Interface edits in an antibody Fv directed at a helix-turn-helix protein

The surface covered by the antibody Fv lay on a helix-turn-helix protein from Actinomycetes. It comprised three helical segments, their adjoining loops and the C-terminal tail, and it was rich in arginine, interspersed with acidic and small hydrophobic residues. All structures and effects on binding were computed with a model rather than measured.

Target sequence: MTWKKLDQIRRENPVTDEEEYGQAYAEASLAFELARLVYGLRTQAGLTQTELARRMGTTQSSVARWESGGSLPTIDLLDRLGRAVDVRLELVASHHDPTSSKDSPSCAVAFGAR

Starting design: VH: EVQLVQSGAEVKKPGASVKVSCKASGYNITDFFIYWVRQAPGQGLEWIGEINAYLDITNFNEKFKSRATLTVDTSTSTAYLELSSLRSEDTAVYYCARSVLLRYWGQGTLVTVSS VL: DIQMTQSPSSLSASVGDRVTITCKASQNIDIYLAWFQQKPGKAPKGLIYSASRLLSGVPSRFSGSGSGTDFTLTISSLQPEDFATYYCQQTFDSKWTFGQGTKVEIK

Backbone model:
Amino acid sequence: MTWKKLDQIRRENPVTDEEEYGQAYAEASLAFELARLVYGLRTQAGLTQTELARRMGTTQSSVARWESGGSLPTIDLLDRLGRAVDVRLELVASHHDPTSSKDSPSCAVAFGAR
Amino acid sequence: EVQLVQSGAEVKKPGASVKVSCKASGYNITDFFIYWVRQAPGQGLEWIGEINAYLDITNFNEKFKSRATLTVDTSTSTAYLELSSLRSEDTAVYYCARSVLLRYWGQGTLVTVSS
Amino acid sequence: DIQMTQSPSSLSASVGDRVTITCKASQNIDIYLAWFQQKPGKAPKGLIYSASRLLSGVPSRFSGSGSGTDFTLTISSLQPEDFATYYCQQTFDSKWTFGQGTKVEIK
Repeated sequence: MTWKKLDQIRRENPVTDEEEYGQAYAEASLAFELARLVYGLRTQAGLTQTELARRMGTTQSSVARWESGGSLPTIDLLDRLGRAVDVRLELVASHHDPTSSKDSPSCAVAFGAR
Repeated sequence: EVQLVQSGAEVKKPGASVKVSCKASGYNITDFFIYWVRQAPGQGLEWIGEINAYLDITNFNEKFKSRATLTVDTSTSTAYLELSSLRSEDTAVYYCARSVLLRYWGQGTLVTVSS
Repeated sequence: DIQMTQSPSSLSASVGDRVTITCKASQNIDIYLAWFQQKPGKAPKGLIYSASRLLSGVPSRFSGSGSGTDFTLTISSLQPEDFATYYCQQTFDSKWTFGQGTKVEIK
């Protein structure tokens, strides 16, 4: 799934409220990034959507919806995905400091096929 | 280092059952599916089924579904294939493997079914 | 069931030869095809998945191609360690099936 870049949106809608479109774009961007992740992990494992669904205990339509950006997968579903395709997943939380490249403290949780 | 070590060769009579073990080391057995594949002498490979004990998912080749049982004992990190009502055509080397791409294999267990 | 038919069933070749093995599926399996190598007395070893993607650590002389029903494994310059039996596997549906194997022998 491909999303329009912010500069393309501004050119196509020059009088549009950027905050209104920016929020929608940000939400779609996360869904798109997770869709790419799900698609990439499935294809790297050599599985069809149906075969992945069988190993995740879900439906082919759910996998298709995640891969199209139609919904956000839960952390539980990402855990199941990792175990189905032999991938270790990590959630990392760090304090963001825009004036420094050093973030502290950070926490990490490993899941999937650790 | 990931290792899958299987139980030793077995000789069985037709109608009996066999239980092949596959002990996993170097990783947490619940993190991955374990796949079972067999190979009759001089023949190709045949998929039997797969199991993940944490996800509580077991899938079978329909050919074996009525006769095969897959289990995992997480306390011993050991997967098991039990095949019942053995026939001479069940004579094969039985393999366990880990990973969806079948990257890690056990050494194989020869099961011979003869009268 | 999806039947996988390999040809040839065996071949003789010399070190340095280009070797081509084909695999035909009884129905369209898109790109969901893997290749394995097996030496006598050993477990199979994965080579290629998704028709053309090499597993890590597999020498670049191995390549795969095809989609739909017709697939090819090519060894561009056969090495002494490549004498083995090769199998294709479809991963398109839930009942994985393998080809009958192609034995590559020293001429």

Numbering is sequential along each chain. Binder residues are labelled heavy or light, and all others belong to the target. Initially, heavy D31 and heavy E50 formed salt bridges with target arginines, heavy V100 rested against A45, L47, V85 and D86, and the light chain covered the G46 to T48 loop. Each trial was made on, and compared with, the best design so far, termed the template.

(1) Heavy Y35->I/light F92->Y was expected to be a much weaker binder. Heavy Y35 had hydrogen-bonded to R55, which an isoleucine side chain cannot do, and light F92 in CDR-L3 had lain against T48. The variant could not be placed reliably, and this trial did not separate the edits.

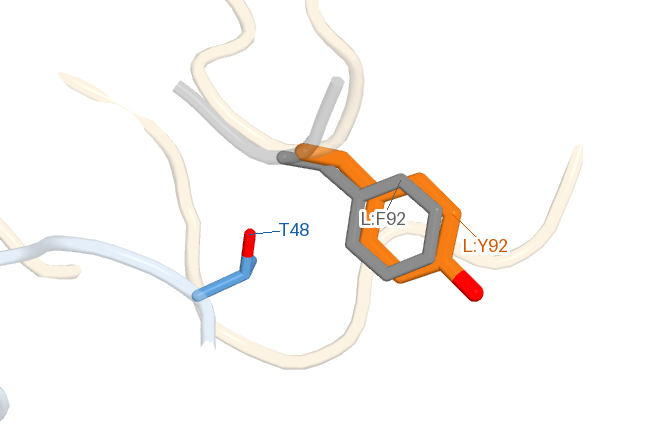
Light F92->Y beside target T48, with the old side chain in gray, the new one in orange and the target in blue. Dashes in these pictures mark polar contacts in a single prediction; the discussion ignores those that don't recur across predictions.

(2) With light T91->K/light D93->K, the Fv was expected to be a stronger binder, and it became the template. Light K91 gave up the threonine's hydrogen bond to the G46 backbone and only grazed G46, T48 and E51, while light position 93 stayed at the fringe of E51. A more positive CDR-L3 may have suited that glutamate, but the direct contacts did not explain the gain.

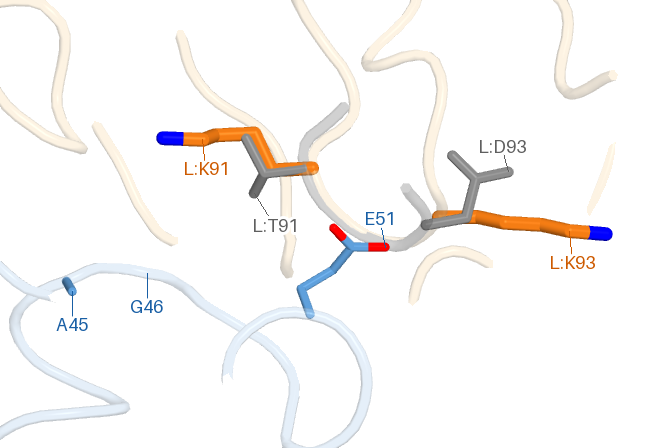
Light T91->K/light D93->K with target A45, G46 and E51.

(3) The single edit heavy S99->R was expected to give a far weaker binder. This CDR-H3 serine had hydrogen-bonded to D86, and no dependable pose emerged for the variant. Although arginine complements aspartate in charge, its long side chain may not have fitted here.

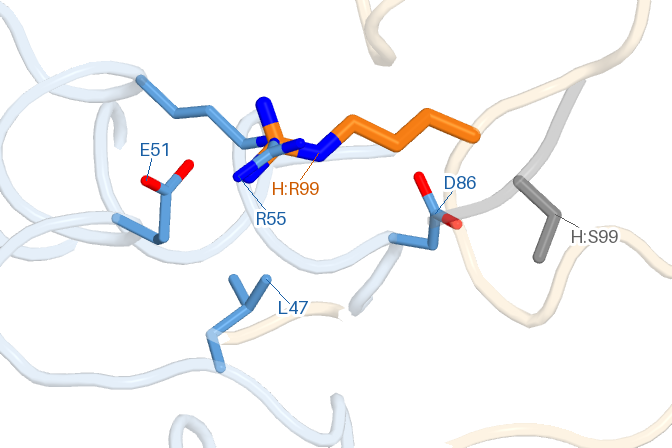
Heavy S99->R laid onto the template's pose, with target L47, E51, R55 and D86.

(4) A much weaker binder was also expected from heavy N52->Y/heavy S99->G. Tyrosine added bulk in CDR-H2, where asparagine had scarcely reached R83, and glycine removed the hydroxyl that bonded to D86. Either could have been responsible, as the complex was too uncertain to interpret.

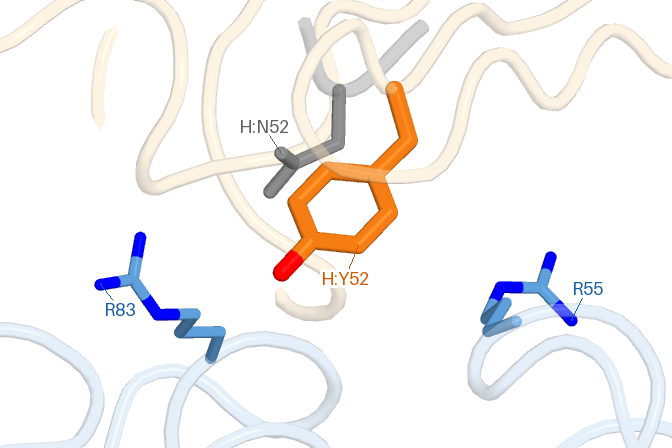
Heavy N52->Y near target R55 and R83.

(5) Heavy Y54->E/heavy I57->F, both in CDR-H2, was expected to be a weaker binder. The glutamate lay against R83 as the tyrosine had, without forming a salt bridge, and the phenylalanine made fuller contact with R54 and R55. Heavy T30 and heavy D31 lost hydrogen bonds to R83 and R114, respectively, which may have outweighed the added packing.

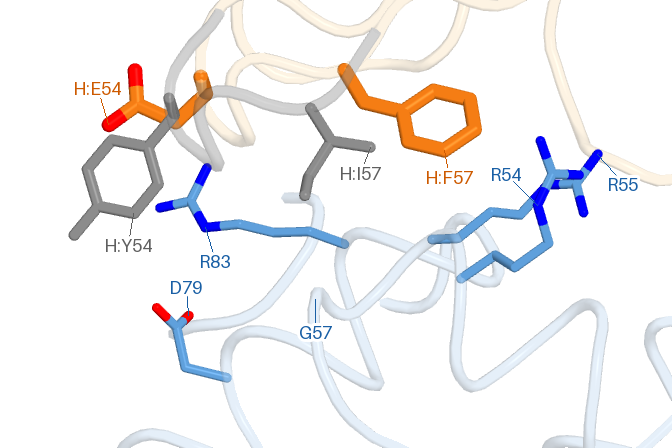
Heavy Y54->E/heavy I57->F among target R54, R55, G57, D79 and R83.

(6) The variant heavy D31->Y/light S94->N was expected to be a far weaker binder. Heavy D31 in CDR-H1 had paired with R83 and contacted the tail, while the backbone of light S94 had bonded to E51. Loss of the salt bridge was a plausible cause, though no reliable structure was available to confirm it.

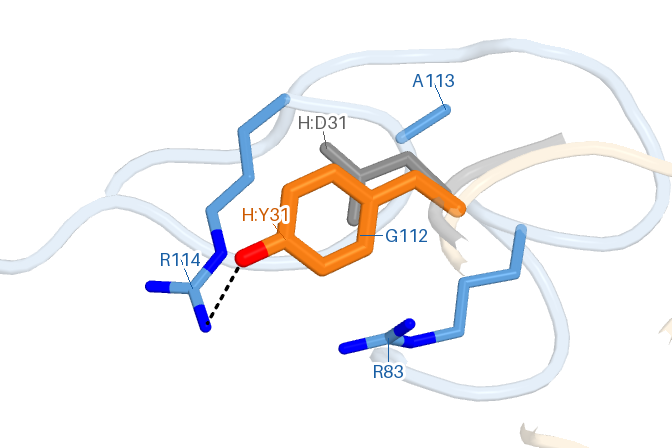
Heavy D31->Y with target R83, G112, A113 and R114.

(7) Light F92->E alone was expected to produce a much weaker binder. The phenylalanine had rested on T48, and the variant had no well-defined placement. A carboxylate was probably a poor substitute for the ring, particularly in a loop facing the acidic E51.

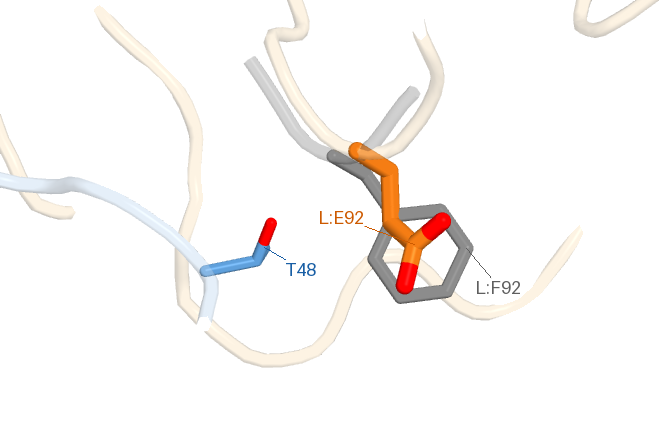
Light F92->E next to target T48.

(8) For heavy Y54->F/light S94->V, the expectation was again a far weaker binder. Each edit removed a hydroxyl, the first beside R83 and the second where the light backbone bonded to E51. Branched valine may have distorted CDR-L3, but without a trustworthy pose the cause remained open.

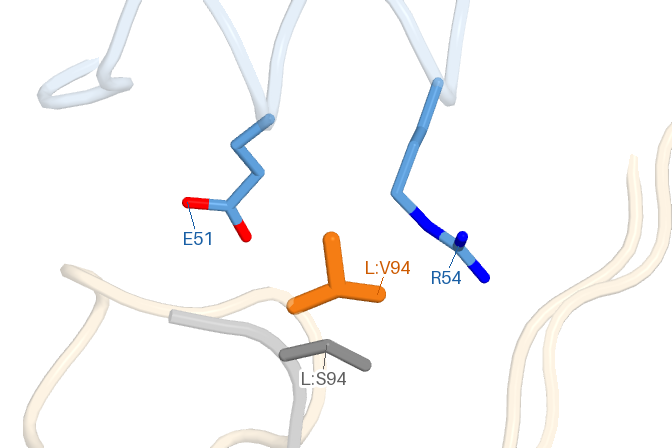
Light S94->V with target E51 and R54.

(9) Heavy N59->R/light F92->R was expected to be a weaker binder. Light R92 preserved the contact with T48. Heavy R59 still lay against R54 and gained a salt bridge to E51, but it brought positive charge close to R54 and R55, and light W96 lost its hydrogen bond to E51. These costs may have exceeded the value of the new ion pair.

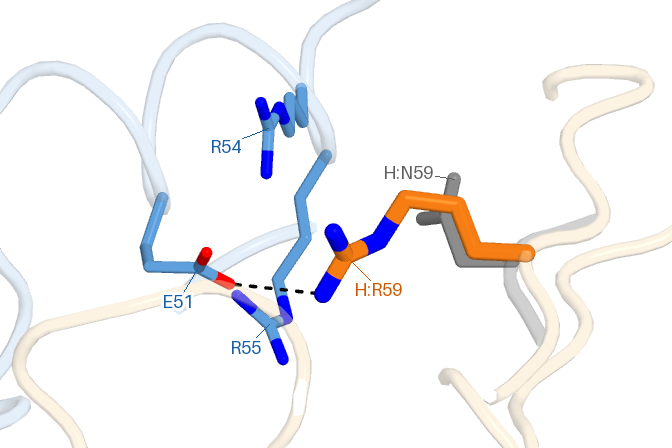
Heavy N59->R among target E51, R54 and R55.

(10) A stronger binder was expected from heavy S99->H, which was carried forward. Histidine replaced the hydrogen bond to D86 with packing against that residue, while heavy T30, heavy D31 and heavy F32 each lost a contact. The serine's bond was thus dispensable, and a compact ring may have filled the site better than serine, glycine or the longer arginine.

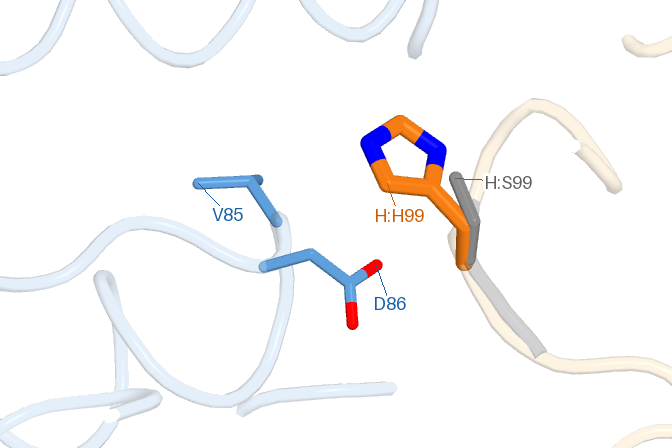
Heavy S99->H beside target V85 and D86.

(11) With heavy Y54->N/light Y32->E, the design was expected to be a much weaker binder. Heavy Y54 had leaned on R83, and light Y32 in CDR-L1 had covered G46, L47 and T48. No credible complex was obtained, possibly because small polar or charged groups could not replace one or both rings.

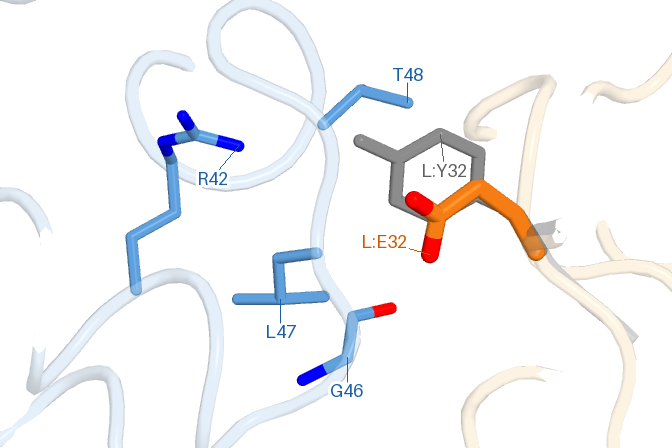
Light Y32->E laid onto the template's pose, with target R42, G46, L47 and T48.

(12) Heavy Y27->R/heavy A53->R was expected to be a stronger binder, and both edits entered the template. Neither position had touched the target consistently, and heavy R53 still did not. Heavy R27, however, reached from CDR-H1 to form a salt bridge with D86 and a hydrogen bond to the A113 backbone. It was the likelier contributor, although it was never tested alone.

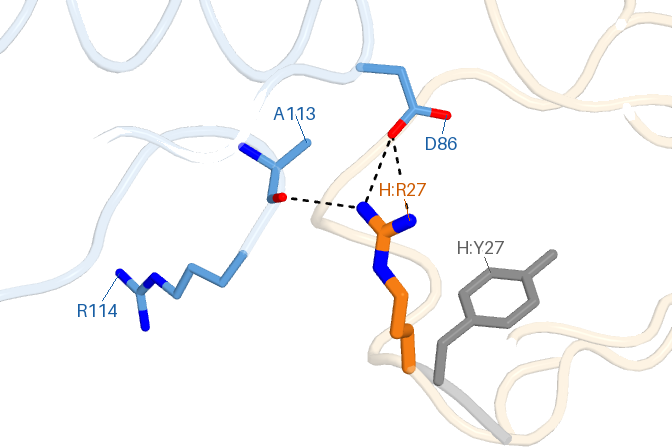
Heavy Y27->R with target D86, A113 and R114.

(13) The pair heavy N52->Y/light S50->N was expected to yield a weaker binder. Light N50 in CDR-L2 turned a marginal contact into a hydrogen bond to the T43 backbone, whereas heavy Y52 only skimmed R55 and R83. Nearby heavy residues lost contacts with R83, A84 and A113, suggesting that the ring disturbed its neighbours.

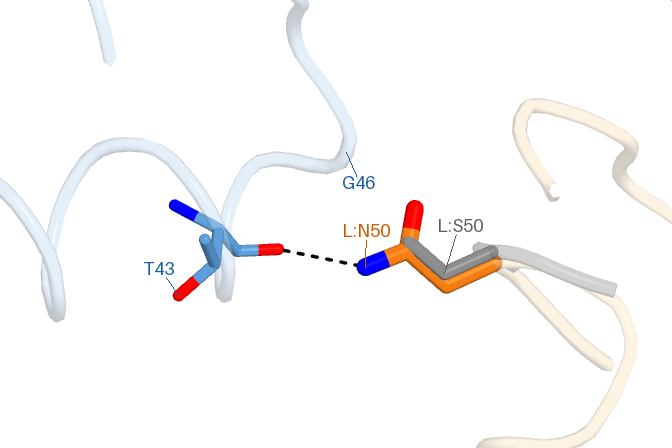
Light S50->N near target T43 and G46.

(14) On its own, light S50->N was expected to leave binding about the same, and it was not retained. The bond to T43 formed again, perhaps offset by the loss of bonds from light S94 and light W96 to E51. This pointed to heavy N52->Y as the liability in trial 13.

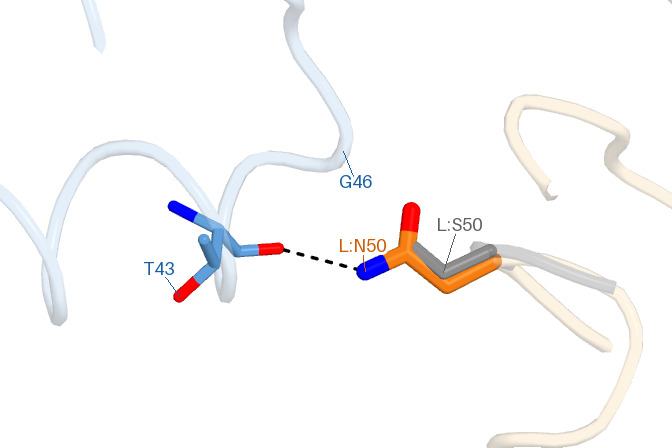
Light S50->N with target T43 and G46.

(15) Light S50->N/light K93->D was expected to be a comparable binder, so the template stood. Light N50 again bonded to T43, and the restored aspartate, like the lysine, hardly met E51. Tolerance of this reversal suggested that light T91->K had supplied the gain in trial 2.

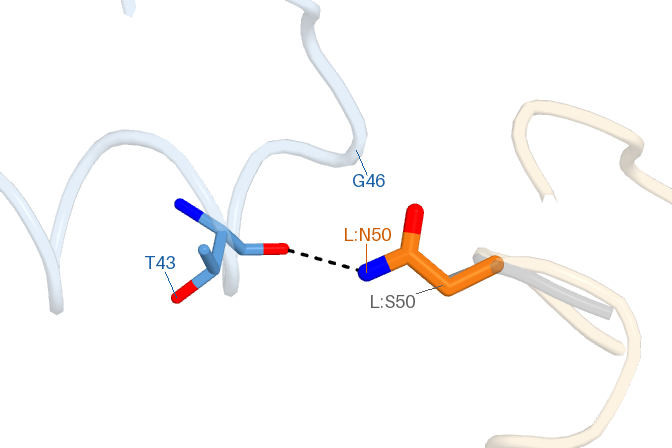
Target T43 and G46 alongside light S50->N.

(16) Neither a stronger nor a weaker binder was expected from light F92->Y/light K93->D, and the template was kept. Light D93 remained peripheral, and light S94 and light W96 lost hydrogen bonds to E51. Tyrosine sat on T48 as phenylalanine had, consistent with either ring serving there.

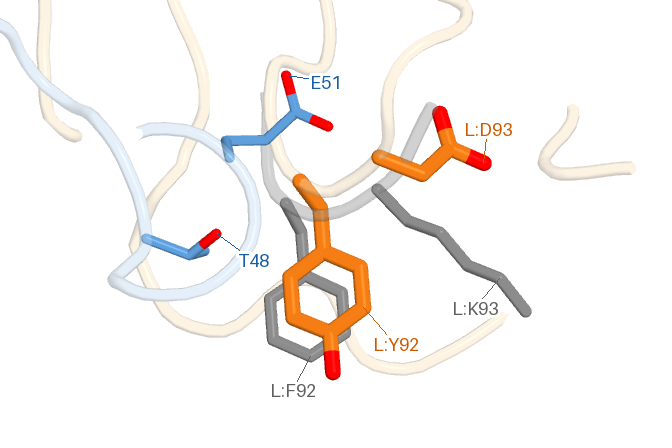
Light F92->Y/light K93->D with target T48 and E51.

(17) Light S50->N/light F92->Y was likewise expected to be an equivalent binder and was not adopted. The T43 bond appeared and the T48 contact persisted, while light W96 lost its packing against L47. Repeated tolerance of light Y92 implicated heavy Y35->I in trial 1, albeit on a different template.

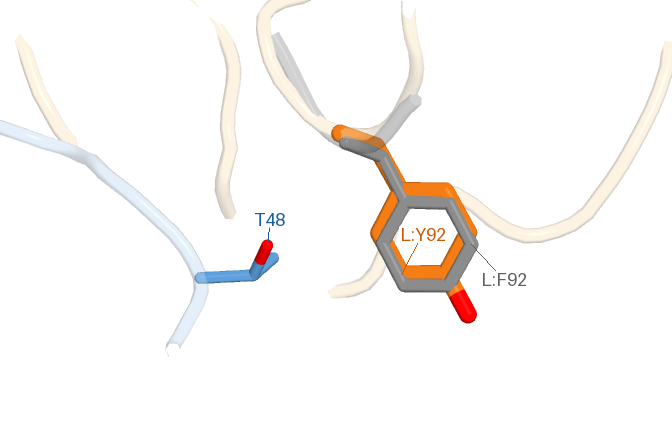
Light F92->Y beside target T48.

(18) Heavy D31->Y/light W96->L was expected to be a weaker binder. Heavy Y31 lay against R83 and R114 but could not keep the salt bridge. Light W96 had packed against L47 and R55 and bonded to E51, whereas leucine made no lasting contact. Either loss could have accounted for the decline.

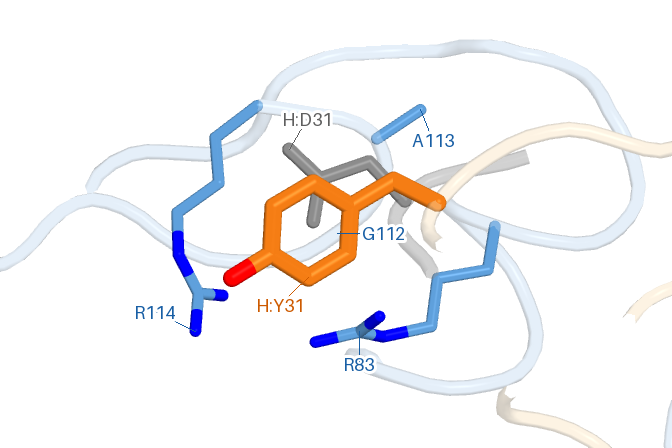
Heavy D31->Y among target R83, G112, A113 and R114.

The best design overall was that of trial 12, carrying heavy Y27->R/heavy A53->R/heavy S99->H/light T91->K/light D93->K. It was expected to be a much stronger binder than the starting Fv, and its interface was predicted with moderate confidence.

Final design: VH: EVQLVQSGAEVKKPGASVKVSCKASGRNITDFFIYWVRQAPGQGLEWIGEINRYLDITNFNEKFKSRATLTVDTSTSTAYLELSSLRSEDTAVYYCARHVLLRYWGQGTLVTVSS VL: DIQMTQSPSSLSASVGDRVTITCKASQNIDIYLAWFQQKPGKAPKGLIYSASRLLSGVPSRFSGSGSGTDFTLTISSLQPEDFATYYCQQKFKSKWTFGQGTKVEIK

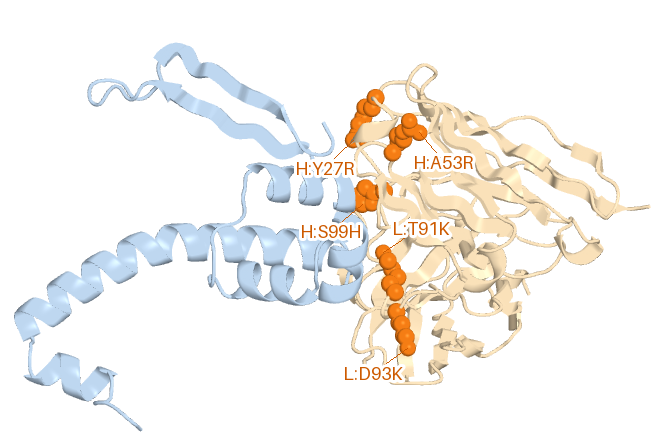
The whole final complex, with the target in pale blue, the binder in pale orange and side chains that differ from the start as orange spheres.

Taken together, the predictions favored charges matched to their immediate surroundings. Acidic side chains at heavy 31 and heavy 50 paired with R83 and R55, while arginines at heavy 27 and heavy 98 paired with D86, against which a compact histidine at heavy 99 packed. Lysine at light 91, near E51, also appeared helpful. Hydrophobic and aromatic residues carried much of the remaining interface: heavy V100 on A45, L47 and V85, heavy F33, heavy Y54 and heavy L55 along the arginines, and light Y32, light W96 and either phenylalanine or tyrosine at light 92 over the G46 to T48 loop.

The predictions disfavored arginine at heavy 99, glutamate at light 92 and, by inference, tyrosine at heavy 52 and isoleucine at heavy 35. Paired edits argued less firmly against positive charge at heavy 59 and against replacing heavy D31, heavy Y54, light Y32, light S94 or light W96. An added hydrogen bond or salt bridge was not in itself enough to improve predicted binding, and its value appeared to depend on the neighbouring charges and the contacts it displaced.